Designing a nanobody against an Erwinia heme-binding protein

The target, a heme-binding protein from Erwinia: MSGYNAVVSSQPEGWSDKTVASQIQPSRSFKLADALLLGQFVREHAAEFGVPVVFSMVDAQGTQRHFFSMDHAMLISHQLAYQKAWTAASLRMTTEKLGQQVQPDMELAGLQYTPGICCIGGGLPFWSGGQLLGAVGVSGGRVYQDIAIARFALAQFSRTRYPLEYSHHYKELACIQAQRG

The starting nanobody, numbered sequentially rather than by an antibody scheme: DVQLVESGGGSVQAGGSLRLSCAASGKDLFYYQMGWFRQAPGKEREGVAAGRFALGKTYYADSVKGRFTVSLDNAENTVYLQMNSLKPEDTALYYCAAVEYLPKPSLNPKEYDYWGQGTQVTVSS

Co-folded model of the target and the binder:
């Protein structure tokens, strides 16, 4: 974890291993320019639905990288968009799927009461080559609209910029496994 | 990946009706653009109908407008093509197809990513 760039030209040497996926990812990170482009797609699809939304994007470490509020977006959506993004990145799970997992008598039912957790659909994590890049949160319309706007924007990004994976990996959720330990 | 399976094809007399089904596993079709396509022997595959269900929008080829209706059953994750007033010219192998994103609606088969294996519809005089 410590100072990888504190030592002169700190290039990670093990990354040249020919084992397929890991060496393909030496520099794949979700740049600010990528976050801005994804936000543009969200805004465009929100306009297509006629719904003013708030958008948040966090990286794999939970740091917000981009945020905007469309004119007339609801006050609560400013908080919810961030919470949806953060929750999705933290759990590597869509907030829609999490909403299903917090139902009464489900193992994660208590998680919905944890400060900062949002169990309302519209938060979607995304990966490239199996590596989590971050998550998007959309809030402002009906829940299905928030989800659709985020999905359409991620699909558009995947088709025009570089491929993303954004609607799976639930059964590989490390957070659930860690809680059992 | 989404896997699509068509059913409901068969033989019917001209003027009759038939409903095709396209069921998917693993992925929620509500968030996809779904299309129905058909191919008669010796002809190119052509678009019949499409739906962007999250936006509540449907699209039809001129040859089927007013006779065919595309719809989605969210609970069954199944897209339907209701075909009324069938004509011998509607005889073809019918396919459903899916794509997550298109910049604009399309009945062009080349723009769809996932395809079923097809179901035969035969309309006799």
């Amino acid at each position: 974890m410590s100072g990888y760039n504190a030592v002169v030209s700190s290039q990670p040497e093990g990354w040249s291993d020919k084992t397929v996926a890991s060496q393909i990812q030496p520099s794949r990170s979700f740049k600010l320019a990528d976050a801005l482009l994804l936000g543009q797609f969200v805004r465009e699809h929100a306009a297509e639905f006629g719904v003013p939304v708030v958008f948040s994007m966090v990286d794999a470490q939970g740091t917000q990288r981009h945020f905007f509020s469309m004119d007339h977006a609801m006050l609560i959506s400013h908080q919810l968009a961030y919470q949806k993004a953060w929750t999705a990145a933290s759990l590597r799970m869509t907030t829609e799927k999490l909403g299903q997992q917090v139902q009464p008598d489900m193992e994660l039912a208590g998680l919905q009461y944890t400060p900062g957790i949002c169990c309302i659909g519209g938060g979607l994590p995304f990966w490239s080559g199996g590596q989590l890049l971050g998550a998007v949160g959309v809030s402002g319309g009906r829940v299905y609209q928030d989800i659709a706007i985020a999905r359409f924007a991620l699909a558009q990004f995947s088709r025009t910029r570089y491929p993303l994976e954004y609607s799976h990996h639930y059964k590989e959720l490390a957070c659930i496994q860690a809680q059992r330990g | 990946d989404v896997q699509l399976v068509e059913s409901g094809g068969g033989s019917v007399q001209a003027g009759g009706s038939l409903r095709l089904s396209c069921a998917a596993s693993g992925k929620d079709l509500f968030y996809y653009q779904m299309g129905w396509f058909r191919q008669a022997p010796g002809k190119e595959r052509e678009g019949v109908a499409a739906g962007r269900f999250a936006l509540g929008k449907t699209y039809y080829a001129d040859s089927v407008k007013g006779r065919f209706t595309v719809s989605l059953d969210n609970a069954e994750n199944t897209v339907y093509l209701q075909m009324n007033s069938l004509k011998p010219e509607d005889t073809a192998l019918y396919y459903c197809a899916a794509v997550e994103y298109l910049p604009k609606p399309s009945l062009n088969p080349k723009e769809y990513d996932y395809w079923g294996q097809g179901t035969q519809v035969t309309v006799s005089s």

All structures and binding outcomes here are predicted from models of the target with its binder, not measured.

1. What happens with proline in place of Leu102, a residue in the binder's CDR3 loop that only grazes the target's Arg159? The mutation is predicted to be strongly deleterious, so the starting design remains the running best. The mutant cannot be placed confidently on the target. Losing so faint a contact hardly explains this, though proline may restrict the loop in a way this particular sequence accommodates poorly.

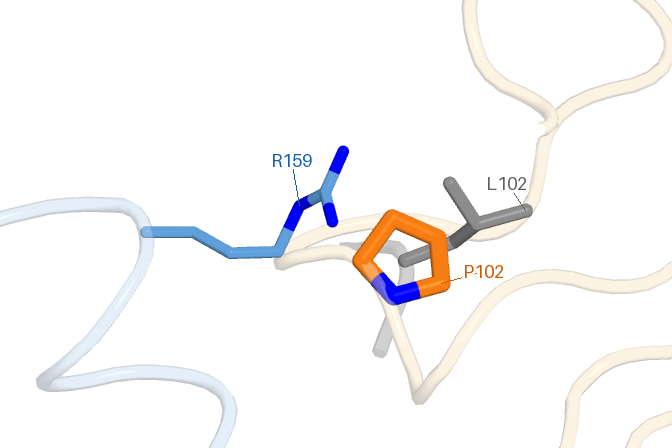
Proline in place of Leu102 near the target's Arg159, with the old side chain gray, the new one orange and target residues blue, as in all the close-ups. In every panel, a dashed line is a polar contact in that particular model; the text follows the consensus of the predictions, so the two can differ.

2. How does the binder fare with isoleucine in place of Gly26, a CDR1 residue with no stable target contact? This change is computed to be favorable, and the mutant becomes the running best. Ile26 has no stable contact either, but the binder's Asp28 gains a salt bridge to the target's Arg151, its Glu100 hydrogen-bonds to Ser167, and its Tyr101 packs against Phe152. The benefit is probably indirect, perhaps from restraining a flexible loop.

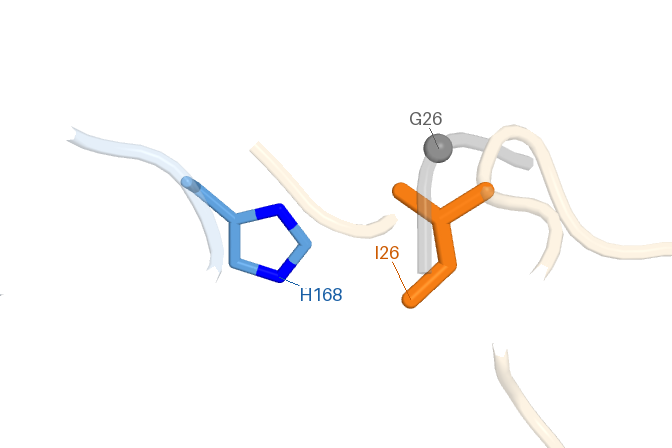
Isoleucine in place of Gly26, with the target's His168.

3. What comes of combining lysine in place of Arg52, proline in place of Leu102 and asparagine in place of Ser106? Arg52, in CDR2, forms a salt bridge with the target's Glu48; in CDR3, Leu102 brushes Arg159 and Ser106 has no lasting contact. The mutant is predicted to bind better, and all three mutations are carried forward. Lys52 keeps the bridge, Pro102 packs against the target's Phe152, and Asn106 stays uninvolved. The target's Arg159 gains backbone hydrogen bonds with the binder's Lys110 and Glu111 and packing from Asp113. These gains seem to outweigh the loss of the binder's Asp28 and Glu100 bridges to Arg151 and its Leu55 contact with Phe152. No single mutation can be credited from this result, but proline's effect evidently depends on the surrounding sequence.

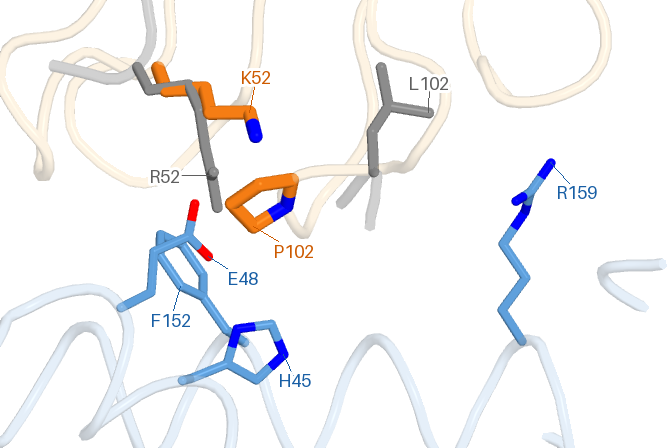
Lysine in place of Arg52 and proline in place of Leu102, with the target's His45, Glu48, Phe152 and Arg159.

4. Does arginine in place of Lys52, the binder's salt-bridge partner for the target's Glu48, make a difference? The reversal is computed to be unfavorable, and lysine stays. Arginine still reaches Glu48, and the binder's Glu100 regains its bridge to Arg151. However, the binder's Tyr101 leaves Phe152, and its Glu111 and Asp113 loosen their hold on Arg159. With the charge unchanged, lysine's smaller tip may simply let CDR3 settle better.

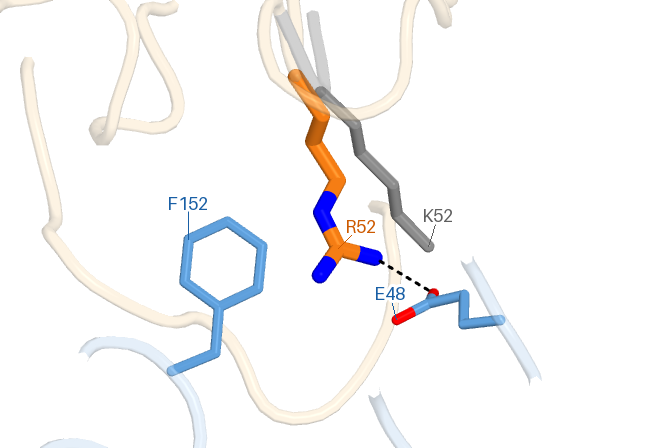
Arginine in place of Lys52, with the target's Glu48 and Phe152.

5. What is the effect of isoleucine in place of Phe30, the CDR1 ring that rests against the target's Tyr144? It is predicted to be highly damaging, leaving the running best unchanged. Ile30 scarcely reaches Tyr144, the binder's Lys52 loses its bridge to Glu48, and its Lys110 and Asp113 lose contacts with Arg159. A short, branched side chain probably cannot reproduce phenylalanine's fit against the tyrosine.

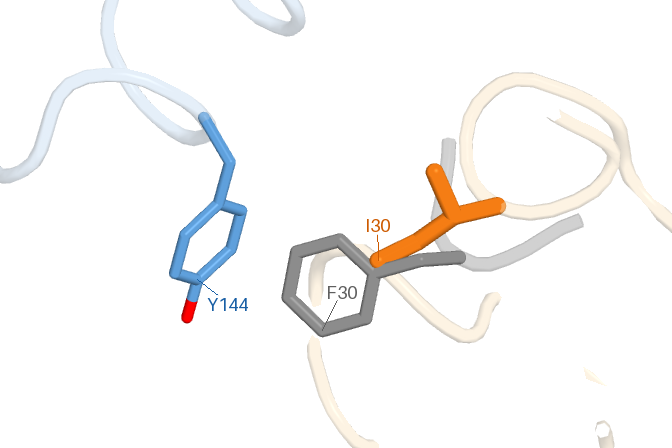
Isoleucine in place of Phe30, with the target's Tyr144.

6. What follows from glycine in place of Tyr31, which packs from CDR1 against Ile147, Ala148 and Arg151 on a target helix? The mutant is predicted to bind far worse and is set aside. No reliable binding pose emerges. Glycine leaves no side chain to cover this largely nonpolar patch and makes the loop more flexible, and either effect could contribute.

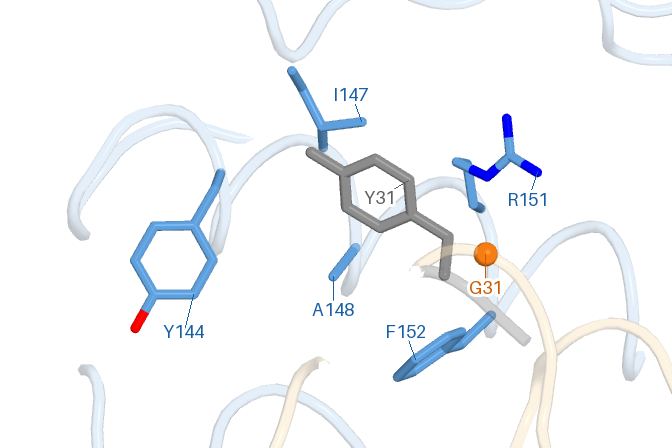
Glycine in place of Tyr31, overlaid on the earlier pose, with the target's Tyr144, Ile147, Ala148, Arg151 and Phe152.

7. How does glutamate in place of Tyr31 suit the same patch of the target, Ile147, Ala148 and Arg151? It is computed to be very unfavorable, so tyrosine stays. Glu31 engages Arg151 through a salt bridge, a backbone hydrogen bond and packing, but abandons Ile147 and Ala148. The binder shifts, and its Glu100 loses a hydrogen bond to the target's Tyr166. Pairing charges apparently cannot replace the tyrosine's broad coverage.

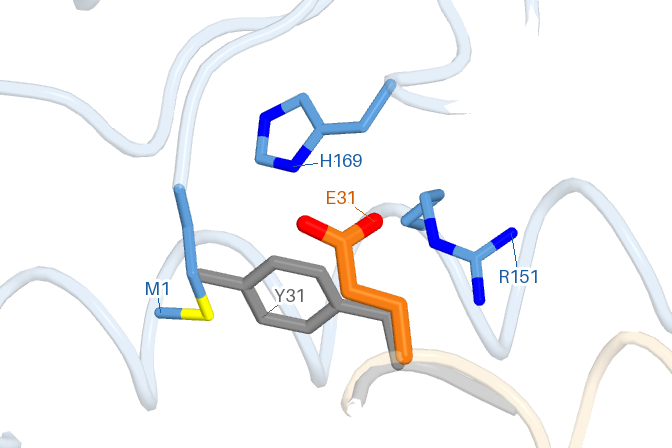
Glutamate in place of Tyr31, with the old binder overlaid on the new pose and the target's Met1, Arg151 and His169 drawn.

8. What about leucine in place of Tyr101, the CDR3 residue lying across the target's helical Phe152, Ala155, Gln156 and Arg159? This mutation is predicted to be severely deleterious and is not kept. Leu101 packs only against Gln156 and Arg159. The binder's Glu100 gains contacts with Arg151 and Tyr166, but its Lys52 bridge to Glu48 disappears and its Lys110 and Asp113 lose contacts with Arg159. Leucine's shape probably matches this stretch of helix poorly.

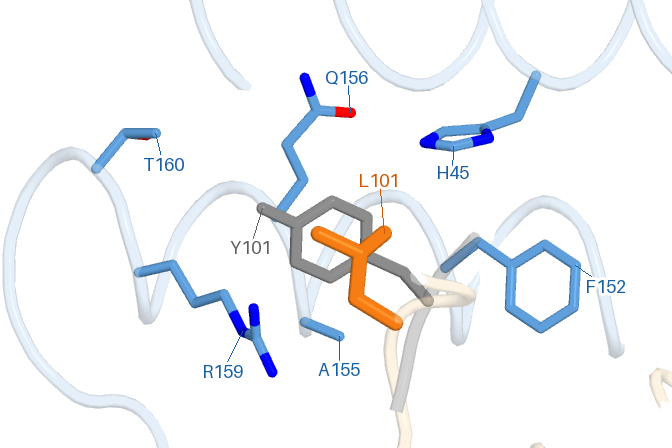
Leucine in place of Tyr101, with the target's His45, Phe152, Ala155, Gln156, Arg159 and Thr160.

9. And what does glycine in place of Tyr101 do where the ring meets the target's Phe152, Ala155, Gln156 and Arg159? The mutant is predicted to bind worse than the running best and is dropped. Gly101 only skims Phe152 and Ala155, the pose moves, and the binder's Lys110 and Asp113 again lose contacts with Arg159. Lost packing is the likely cost, although the contacts do not explain why the penalty is smaller than leucine's.

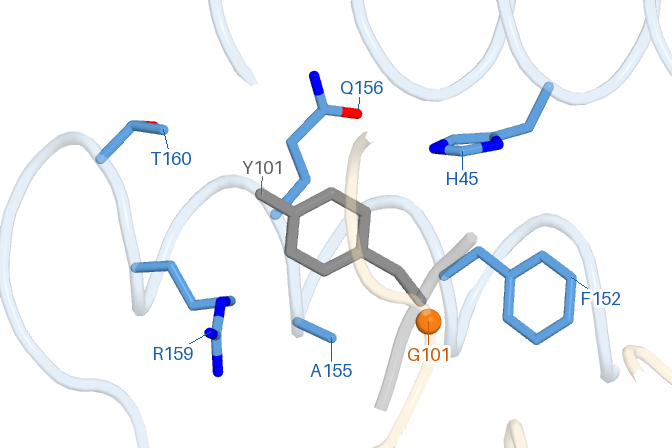
Glycine in place of Tyr101, with the target's His45, Phe152, Ala155, Gln156, Arg159 and Thr160.

10. What results from tryptophan in place of Glu100, the CDR3 residue that hydrogen-bonds to Tyr166 in a target loop? The prediction is that it is very damaging, and glutamate is retained. The model finds no convincing pose. Tryptophan removes a hydrogen-bond acceptor and a negative charge near the target's Arg151, and its bulk may be hard to accommodate.

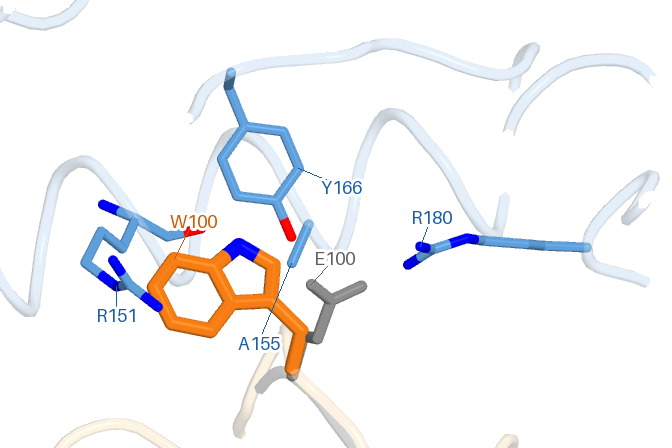
Tryptophan in place of Glu100, overlaid on the earlier pose, with the target's Arg151, Ala155, Tyr166 and Arg180.

11. How do arginine in place of Tyr31, lysine in place of Leu55 and glutamate in place of Asp113 work together? Tyr31 covers the target's Ile147, Ala148 and Arg151; Leu55, in CDR2, packs against Glu48 and Phe49; Asp113, in CDR3, packs and forms a salt bridge with Arg159. The combination is computed to be highly unfavorable and is discarded. Its placement on the target is uncertain. Putting positive charges at packing positions, notably beside the target's Arg151, is a plausible cause, but the mutations cannot be judged separately.

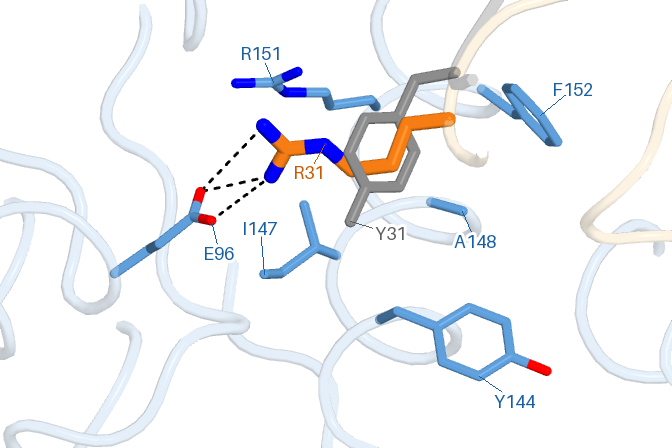
Arginine in place of Tyr31, with the target's Glu96, Tyr144, Ile147, Ala148, Arg151 and Phe152.

12. What happens with methionine in place of Phe30, phenylalanine in place of Tyr31 and leucine in place of Glu111? Phe30 meets the target's Tyr144, Tyr31 meets Ile147, Ala148 and Arg151, and CDR3's Glu111 holds Arg159 by a salt bridge and a backbone hydrogen bond. Much worse binding is predicted, so none is adopted. Met30 and Phe31 keep the same packing partners, but Leu111 hardly touches Arg159, which also loses contacts with the binder's Lys110 and Asp113. Weakening that polar network may matter, though the CDR1 mutations could share the blame.

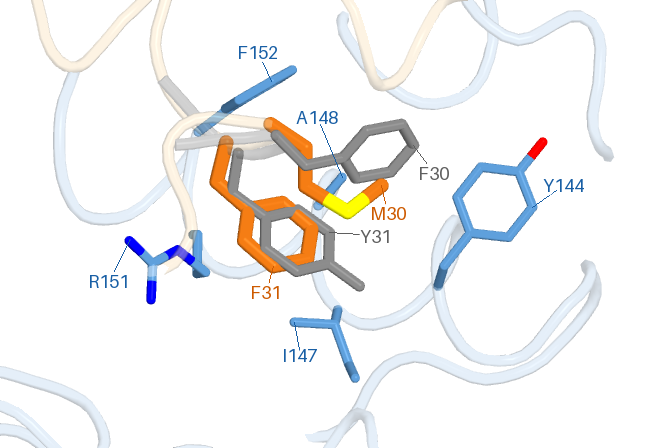
Phenylalanine in place of Tyr31 and methionine in place of Phe30, with the target's Tyr144, Ile147, Ala148, Arg151 and Phe152.

13. What does phenylalanine in place of Tyr112 do, at a CDR3 position in only glancing contact with the target's Arg159? The mutation is predicted to be advantageous and joins the running best. Phe112 remains just as peripheral, while the binder's Gln33 now packs against the target's Phe152. Removing the hydroxyl may subtly rearrange the loops, but the residue's own contacts do not explain the gain.

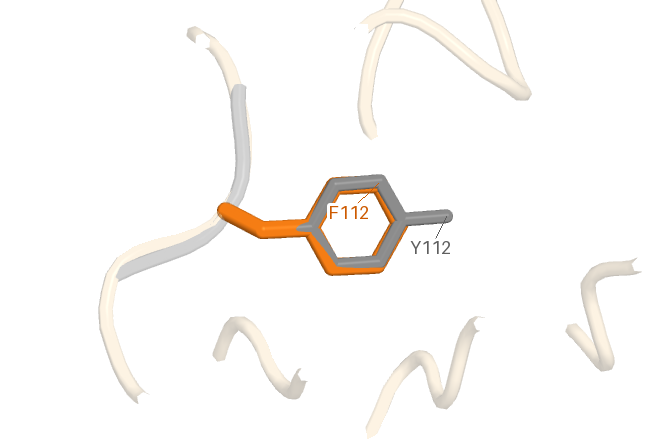
Phenylalanine in place of Tyr112, with the old binder overlaid on the new pose and no target residue close enough to draw.

14. What is the result of phenylalanine in place of Tyr31, serine in place of Lys52 and leucine in place of Pro102? Tyr31 packs against the target's Ile147, Ala148 and Arg151, Lys52 pairs with Glu48, and Pro102 now rests against His45 and Phe152. Together they are predicted to be strongly deleterious, and the running best stands. Phe31 keeps its partners, but Ser52 loses the salt bridge and Leu102 has no stable contact. The pose shifts: the binder's Asp28 gains Arg151 and its Leu55 gains Phe152, while its Gln33 and Tyr101 leave Phe152. Several losses probably add up.

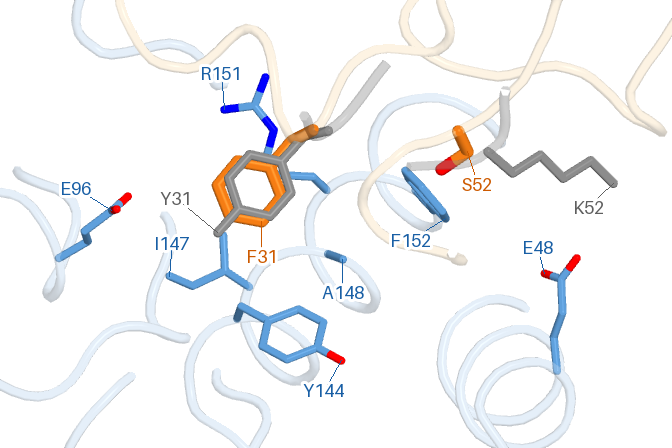
Phenylalanine in place of Tyr31 and serine in place of Lys52, with the target's Glu48, Glu96, Tyr144, Ile147, Ala148, Arg151 and Phe152.

15. Taken alone, what does leucine in place of Pro102 do where the binder meets the target's His45 and Phe152? It is computed to be unfavorable, so proline stays. Leu102 makes no lasting contact, and the binder's Gln33 also leaves Phe152. Proline's compact ring appears to suit this spot in the present sequence, despite its poor prediction in the starting design.

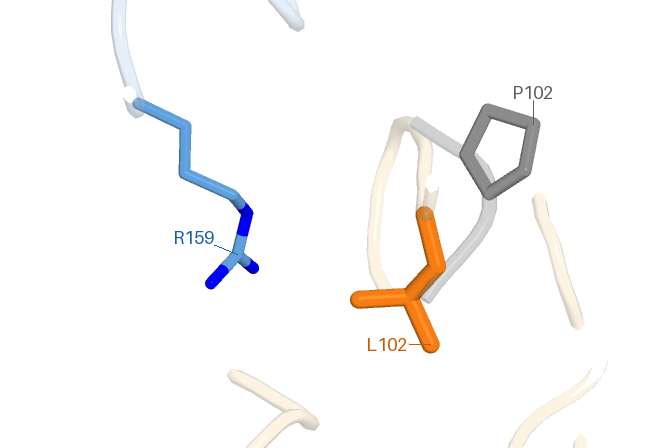
Leucine in place of Pro102, with the old binder overlaid on the new pose and the target's Arg159 drawn.

16. How does tryptophan in place of Tyr101 fare, given that the tyrosine packs against the target's Phe152, Ala155, Gln156 and Arg159 and now also hydrogen-bonds to Arg159? This mutant is predicted to bind much worse and is not pursued. Trp101 hydrogen-bonds to His45 and packs against His45, Phe152 and Gln156, giving up Ala155 and Arg159. The binder's Lys52 gains contact with Phe152, but its Gln33 and Pro102 lose theirs. The larger ring seems to disturb its neighbors' fit.

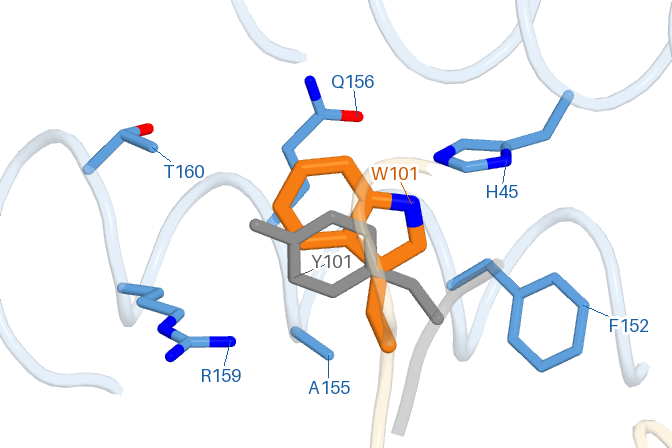
Tryptophan in place of Tyr101, with the target's His45, Phe152, Ala155, Gln156, Arg159 and Thr160.

17. What comes of tryptophan in place of Phe30, phenylalanine in place of Tyr32 and phenylalanine in place of Tyr101? Phe30 lies against the target's Tyr144, CDR1's Tyr32 grazes Arg151, and Tyr101 spans Phe152, Ala155, Gln156 and Arg159, hydrogen-bonding to the last. The set is predicted to be severely damaging and is left out. Trp30 and Phe32 keep their predecessors' contacts, but Phe101 loses the hydrogen bond and, like the binder's Gln33, its packing against Phe152. The missing hydroxyl at position 101 is a reasonable suspect, though this mutant does not isolate it.

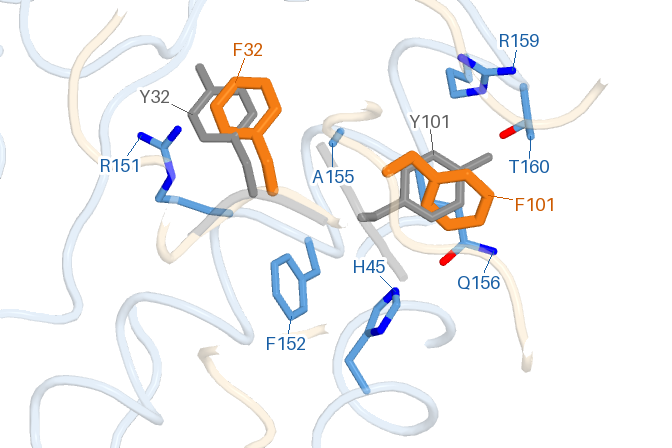
Phenylalanine in place of both Tyr101 and Tyr32, with the target's His45, Arg151, Phe152, Ala155, Gln156, Arg159 and Thr160.

The best design overall is mutant 13, which differs from the start by Ile26, Lys52, Pro102, Asn106 and Phe112. Its interface is modeled with confidence, and it is predicted to bind far better than the starting nanobody.

Its sequence: DVQLVESGGGSVQAGGSLRLSCAASIKDLFYYQMGWFRQAPGKEREGVAAGKFALGKTYYADSVKGRFTVSLDNAENTVYLQMNSLKPEDTALYYCAAVEYPPKPNLNPKEFDYWGQGTQVTVSS

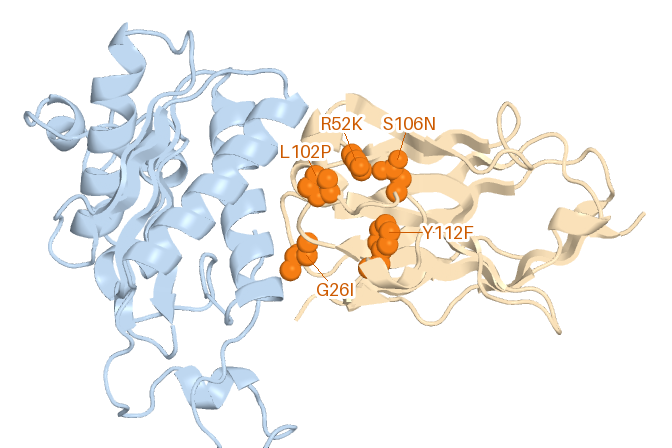
The whole final complex, with the target pale blue, the binder pale orange and the side chains that differ from the start as orange spheres.

For this target, the predictions favor well-fitted rings along the helical surface from Tyr144 to Arg159. That means the binder's Phe30 against Tyr144, its Tyr31 over Ile147, Ala148 and Arg151, and its Tyr101 across Phe152, Ala155, Gln156 and Arg159. The binder's Gln33 and Pro102 add packing around Phe152, with proline's benefit depending on the rest of the sequence.

Around that core, the predictions favor matched polar partners. The target's Glu48 suits lysine at binder position 52 more than arginine, with Leu55 packing against Glu48 and Phe49. The target's Tyr166 takes a hydrogen bond from Glu100, and its Arg159 is held by the acidic Glu111 and Asp113 and a backbone hydrogen bond with Lys110. Ile26 and Phe112 appear to help indirectly.

The predictions argue against shrinking the key rings, putting a charge at binder position 31, or introducing tryptophan at 100 or 101. They also discourage trading packing for a salt bridge to the target's Arg151, since the best design does without one.